Scientist: The target is a SiaC family regulatory phosphoprotein domain-containing protein from Flammeovirgaceae, possibly a single domain of it: MEKLFIKKKEFVPEVNFDPTKGLLEISGQSYHEYTAEFFEPLFVWVSKYLETSGLNVTLNYKMTYFNTASSKSFFKIIEMLQEYQEKGKGDAVVNWYYKKDDEDMLETGEDFISDSGWKNINLIAY

The starting design is an 87-residue minibinder: GEAERARQRDSIRKRIIQLRMDLKFYGESPPRFTPAMSATLLGDAAAEVRSLLAAVAELGEEPSADLQRLIRMLNQFTADFLAAVAQ

What does the site look like?

Colleague: The target offers an acidic helical stretch, with Asp104, Glu107, Asp111 and Asp115, and loops bearing the aromatic Phe11, Tyr31, Tyr65 and Phe66. The binder's first helix spans both regions, while its following loop and second helix reach target Phe11. Every structure and binding verdict here comes from computation, not from experiment.

Scientist: How does p.Gln18Tyr + p.Arg20Asn, in the binder's first helix, fare?

Colleague: It is predicted to bind far worse than the start. Binder Gln18 originally hydrogen-bonds to the backbone of target Phe66 and touches Thr68, while binder Arg20 forms a salt bridge with target Asp104. The mutant cannot be placed reliably, so its contacts are unknown, and neither substitution can be blamed alone.

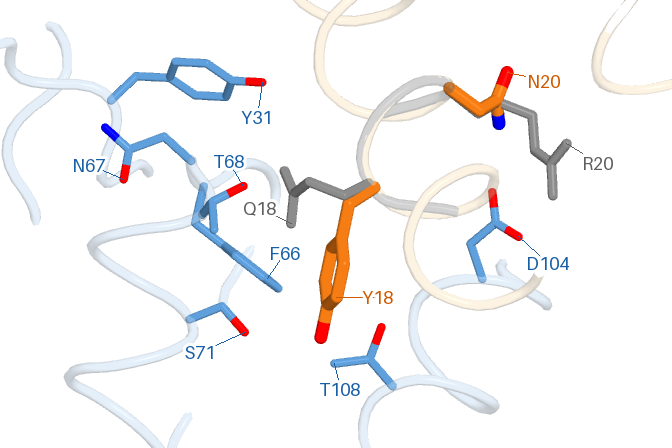
The p.Gln18Tyr + p.Arg20Asn mutant laid onto the earlier pose, with old side chains gray, new ones orange, and target residues, including Phe66, Thr68 and Asp104, blue. Each close-up shows one of several predicted models, with close polar atoms joined by dashes; the text goes by what most predictions agree on, which may be fewer bonds.

Scientist: What about p.Lys14Leu, in the same helix?

Colleague: Predicted affinity decreases. Leucine rests against target Asp111 as lysine does, but loses the salt bridge to Asp115. This acidic spot probably wants a positive charge as well as bulk.

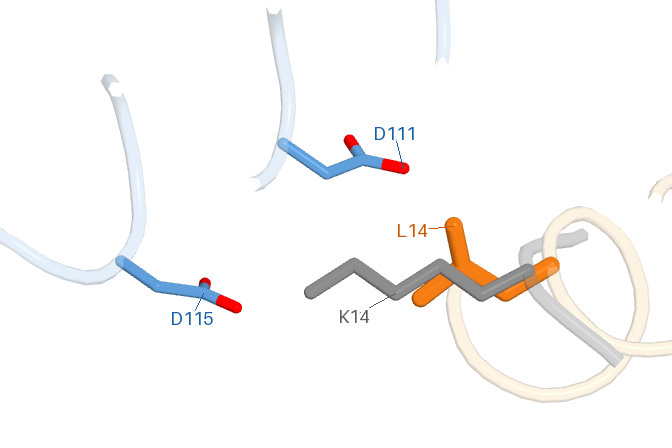
The p.Lys14Leu substitution beside target Asp111 and Asp115.

Scientist: And p.Phe25Ser, farther along?

Colleague: It underperforms badly in silico. Binder Phe25 lies against target Phe11, Gln29, Tyr31 and Tyr65, whereas serine reaches only Tyr65. A small polar group likely leaves too much aromatic surface uncovered.

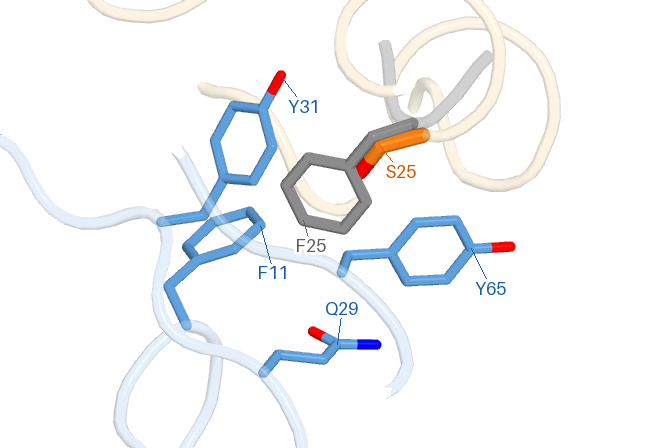
The p.Phe25Ser substitution among target Phe11, Gln29, Tyr31 and Tyr65.

Scientist: What happens with p.Lys14Met + p.Leu41Trp, which involves the second helix too?

Colleague: The pair is predicted to destabilize the complex greatly. Methionine keeps contact with target Asp111 but gives up the bridge to Asp115. Tryptophan meets target Tyr31 and Tyr65, where leucine only grazes Tyr31, yet binder Phe25 loses target Phe11. The cost cannot be divided between the substitutions.

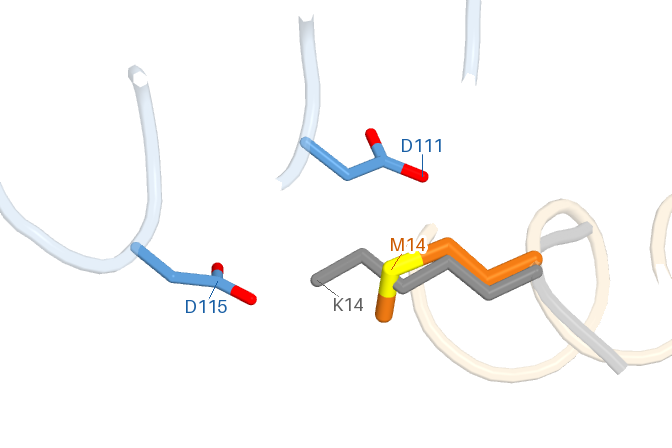
The p.Lys14Met substitution near target Asp111 and Asp115.

Scientist: How does p.Gln18Met do?

Colleague: Predicted affinity decreases sharply, and no trustworthy pose emerges. Methionine is close to glutamine in size but lacks its amide, suggesting that the hydrogen bond to the target's Phe66 backbone matters.

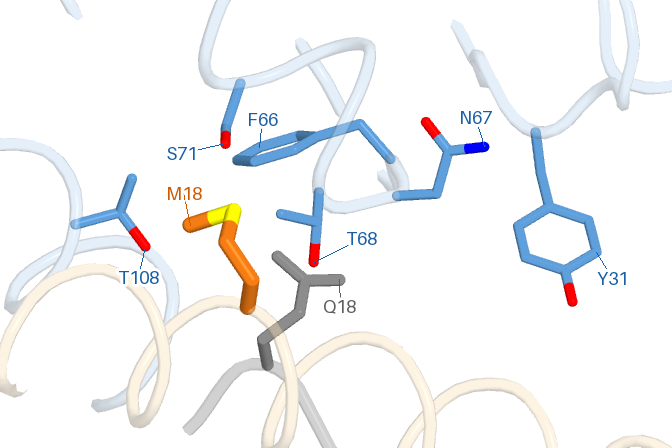
The p.Gln18Met substitution with target Phe66, Asn67 and Thr68.

Scientist: And p.Arg13Met, earlier in the first helix?

Colleague: It is computed to be about neutral, so the start remains the incumbent. Arginine forms salt bridges with target Glu107 and Asp111, while methionine makes no lasting target contact. Those bridges seem dispensable, although shifts elsewhere, such as binder Met21 reaching target Asp104, might compensate.

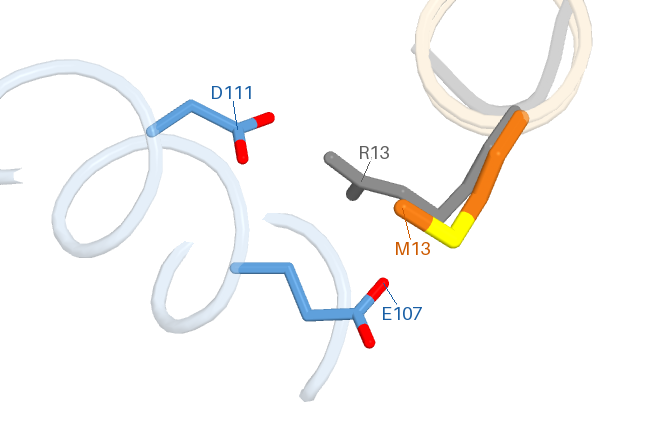
The p.Arg13Met substitution beside target Glu107 and Asp111.

Scientist: What about p.Lys14Arg + p.Lys24Arg, both in that helix?

Colleague: This mutant outperforms the start in silico and becomes the incumbent. Binder Arg14 keeps the bridge to target Asp115 and adds another to Asp111. Binder Arg24 pairs with target Asp102, where lysine only brushes Tyr65. Arginine's broad guanidinium group may engage these carboxylates more readily, but neither substitution earns the credit alone. Both carry forward.

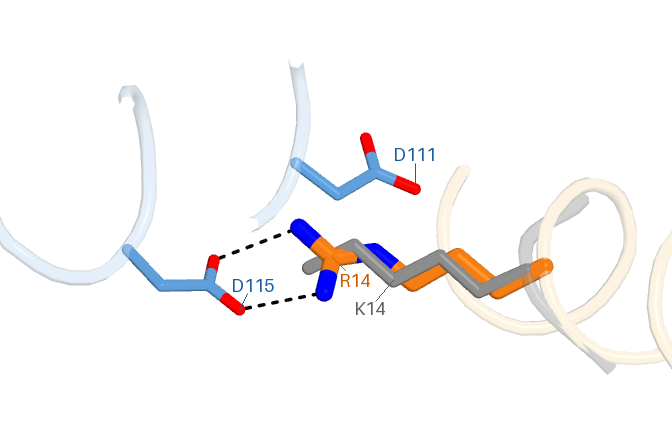
The p.Lys14Arg substitution with target Asp111 and Asp115.

Scientist: On that background, what does p.Arg14Met + p.Phe25Leu do?

Colleague: It is computed to be highly unfavorable, with no dependable pose. In the incumbent, binder Arg14 bridges target Asp111 and Asp115, and binder Phe25 touches target Phe11, Tyr31 and Tyr65. Methionine removes a charge and leucine removes a ring, and this mutant cannot separate their effects.

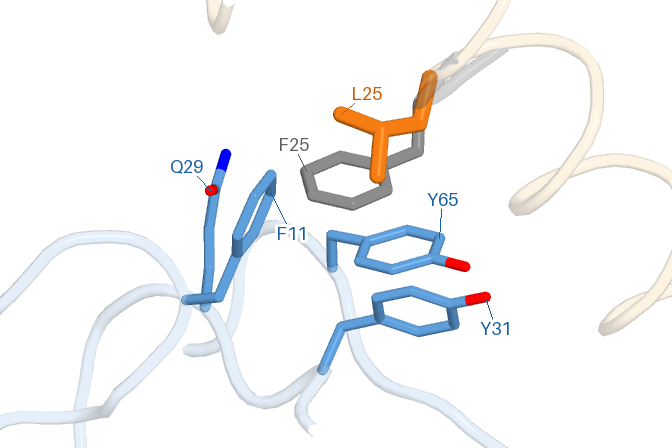
The p.Phe25Leu substitution among target Phe11, Gln29, Tyr31 and Tyr65.

Scientist: How about p.Arg20Met?

Colleague: It is predicted to bind much worse. The salt bridge to target Asp104 gives way to a glancing contact. A long neutral chain apparently cannot stand in for the charge.

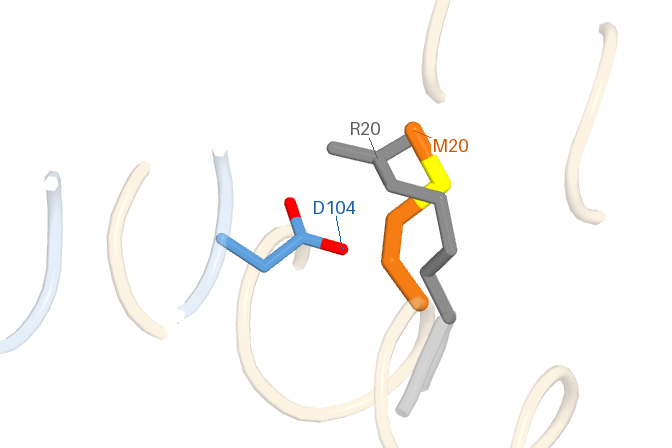
The p.Arg20Met substitution beside target Asp104.

Scientist: And p.Phe25Leu by itself?

Colleague: Predicted affinity increases, and Leu25 joins the incumbent. Like phenylalanine, it nestles against target Phe11, Tyr31 and Tyr65. Among nearby shifts, binder Phe33 gains target Phe11, and binder Asp22 moves its hydrogen bond from target Tyr31 to Tyr65. A smaller hydrophobic group may let its neighbours settle better. This also points to p.Arg14Met as the likely liability in the earlier pair.

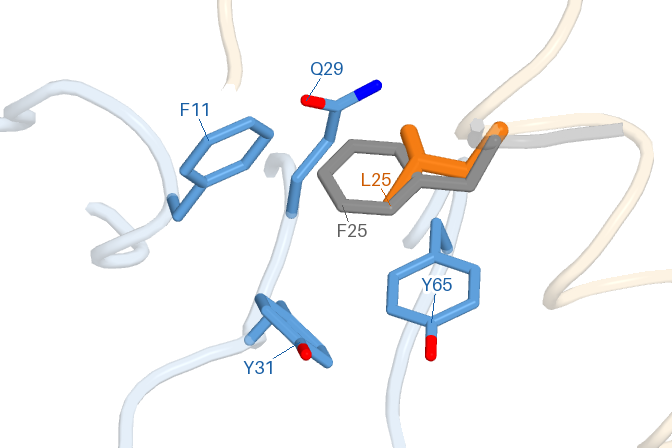
The p.Phe25Leu substitution with target Phe11, Tyr31 and Tyr65.

Scientist: What does p.Met21Asn, in the first helix, give?

Colleague: A large decrease in predicted affinity. Binder Met21 sits against target Tyr65 and Phe66, while the mutant's placement is uncertain. Short, polar asparagine is probably a poor replacement for a flexible nonpolar chain beside those rings.

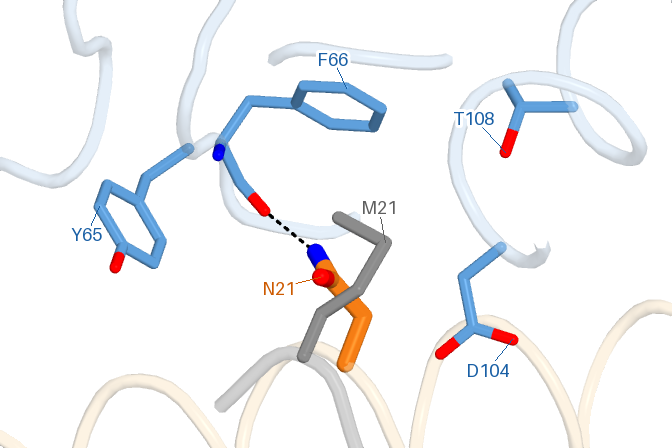
The p.Met21Asn substitution near target Tyr65, Phe66 and Asp104.

Scientist: And p.Arg32Gly, in the binder's loop?

Colleague: It is predicted to destabilize the complex severely. Arginine forms a salt bridge with target Glu10, leans on Phe11 and hydrogen-bonds to Gln29. Glycine scarcely reaches Phe11, and binder Phe33 and Leu41 both lose target Tyr31. Extra loop flexibility may compound the loss of the side chain.

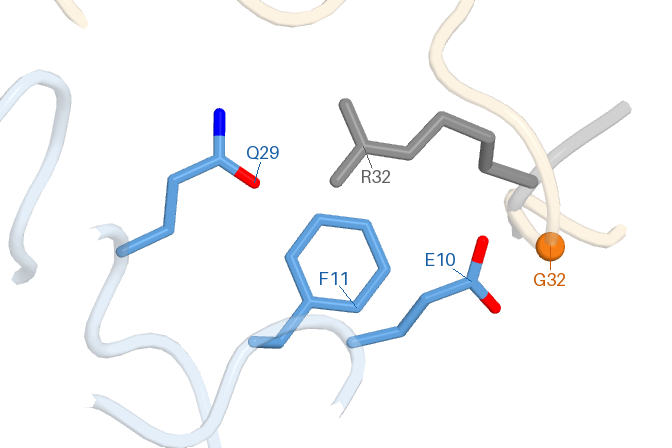
The p.Arg32Gly substitution beside target Glu10, Phe11 and Gln29.

Scientist: How does p.Leu25Gln compare?

Colleague: It underperforms by a wide margin in silico. Leucine's contacts are with target Phe11, Tyr31 and Tyr65, but glutamine's cannot be assigned reliably. Together with the serine result, this suggests that the position needs a hydrophobic side chain.

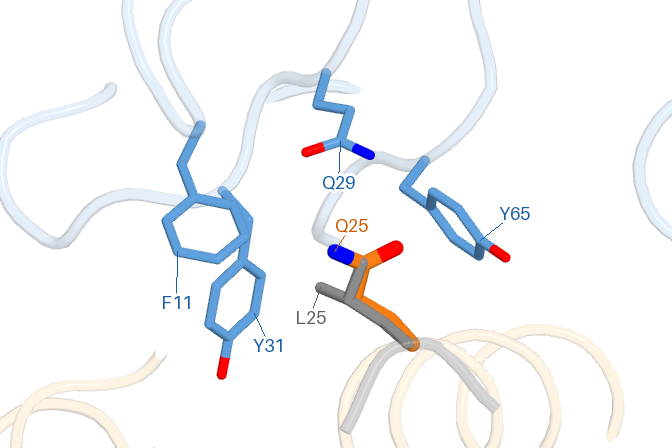
The p.Leu25Gln substitution among target Phe11, Gln29, Tyr31 and Tyr65.

Scientist: What about p.Ile17Arg, in the first helix?

Colleague: It is predicted to bind better and becomes the incumbent. Isoleucine touches target Asp104 and Glu107 without answering their charge. Arginine retains those contacts, forms salt bridges with Glu107 and Asp111, and both touches and hydrogen-bonds to Thr108. Its long stem and charged tip plausibly supply packing and charge pairing together.

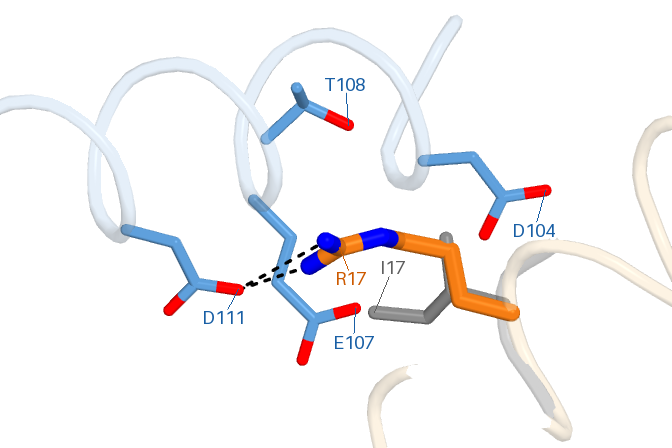
The p.Ile17Arg substitution with target Asp104, Glu107, Thr108 and Asp111.

Scientist: And p.Arg17Glu + p.Met21Arg?

Colleague: That is computed to be strongly unfavorable, and the pose is unresolved. Glutamate puts negative charge where binder Arg17 pairs with target Glu107 and Asp111. Arginine puts a charge where binder Met21 meets target Tyr65, Phe66 and Asp104. Repulsion, disrupted packing or both could be responsible.

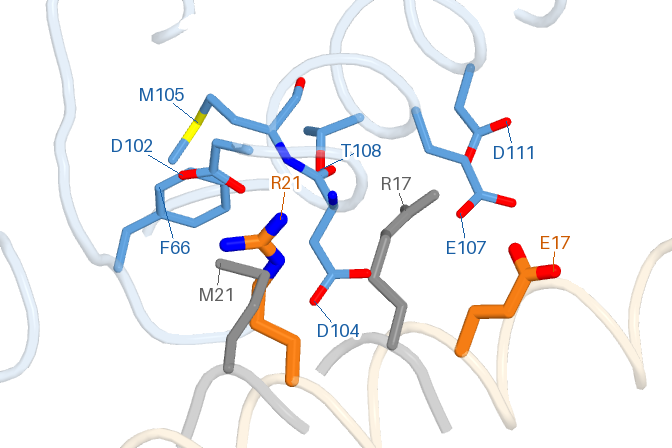
The p.Arg17Glu + p.Met21Arg substitutions near target Phe66, Asp104, Glu107 and Asp111.

Scientist: What does p.Phe33Glu do in the loop?

Colleague: Predicted affinity decreases. Phenylalanine lies against target Phe11 and Tyr31, whereas glutamate only skims Phe11. Neighbouring binder Arg32 also loses target Glu10 and Phe11, so the ring may help position the loop.

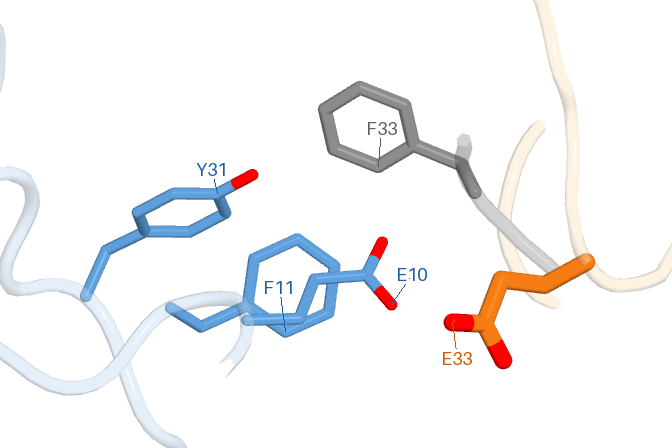
The p.Phe33Glu substitution beside target Glu10, Phe11 and Tyr31.

Scientist: How about p.Met21Gln + p.Arg32Met?

Colleague: The mutant underperforms the incumbent in silico. Binder Gln21 keeps target Tyr65 and Asp104 but loses Phe66. Binder Met32 touches target Glu10 and Phe11, without the salt bridge to Glu10 or the hydrogen bond to Gln29. Either substitution could account for the decline.

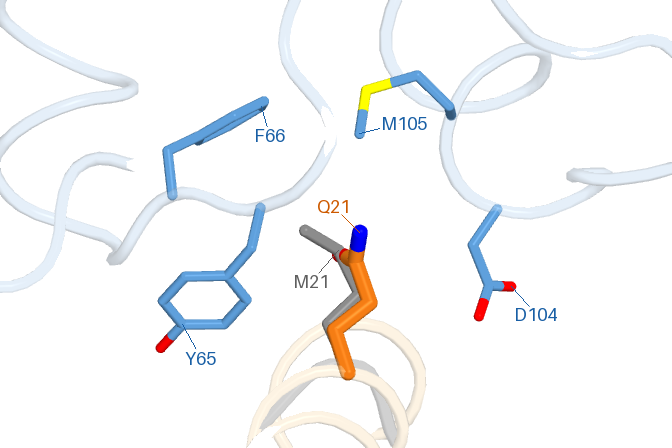
The p.Met21Gln substitution with target Tyr65, Phe66, Asp104 and Met105.

Scientist: And p.Gln18Tyr by itself?

Colleague: It is predicted to bind worse. Glutamine hydrogen-bonds to the target's Phe66 backbone and touches Asn67. Tyrosine instead contacts target Phe66, Thr68 and Ser71, hydrogen-bonding to Ser71, while some packing elsewhere disappears. The new contacts apparently do not repay the lost backbone bond.

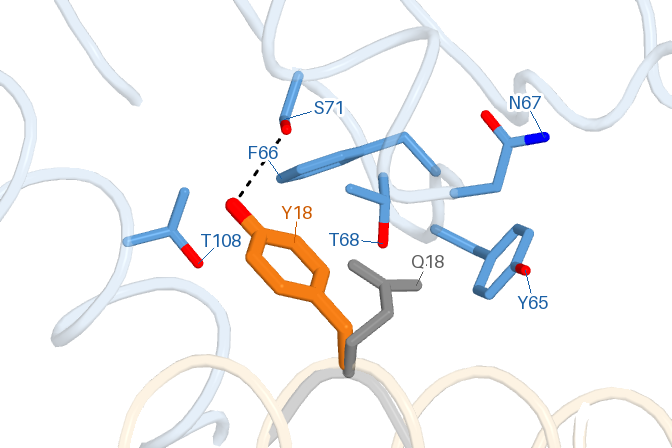
The p.Gln18Tyr substitution near target Phe66, Asn67, Thr68 and Ser71.

Scientist: Which design comes out best overall?

Colleague: The one carrying p.Lys14Arg + p.Ile17Arg + p.Lys24Arg + p.Phe25Leu. It is predicted to bind far better than the start, with a confidently modelled interface. Its sequence is: GEAERARQRDSIRRRIRQLRMDLRLYGESPPRFTPAMSATLLGDAAAEVRSLLAAVAELGEEPSADLQRLIRMLNQFTADFLAAVAQ

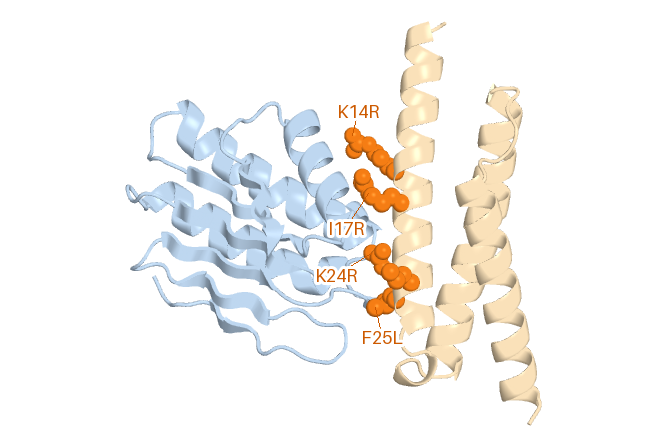
The whole final complex, with the target pale blue, the binder pale orange, and side chains that differ from the start as orange spheres.

Scientist: So what does this target want from a binder?

Colleague: Along the acidic stretch, the predictions favor arginine at binder positions 14, 17 and 20, facing target Asp104, Glu107, Asp111 and Asp115. Binder Arg24, which pairs with target Asp104 in the final model, fits that pattern, though its own contribution is not isolated. Not every salt bridge counts equally, since binder position 13 tolerates methionine.

Against the aromatic loops, they favor hydrophobic binder residues: Met21, Phe33, and leucine over phenylalanine at 25. They also favor specific polar anchors, with binder Gln18 reaching the target's Phe66 backbone and binder Arg32 reaching target Glu10 and Gln29.

They argue against removing the positive charge at 14 or 20, placing polar or charged groups at 21, 25 or 33, and trading the anchors at 18 and 32 for side chains that cannot make the same bonds.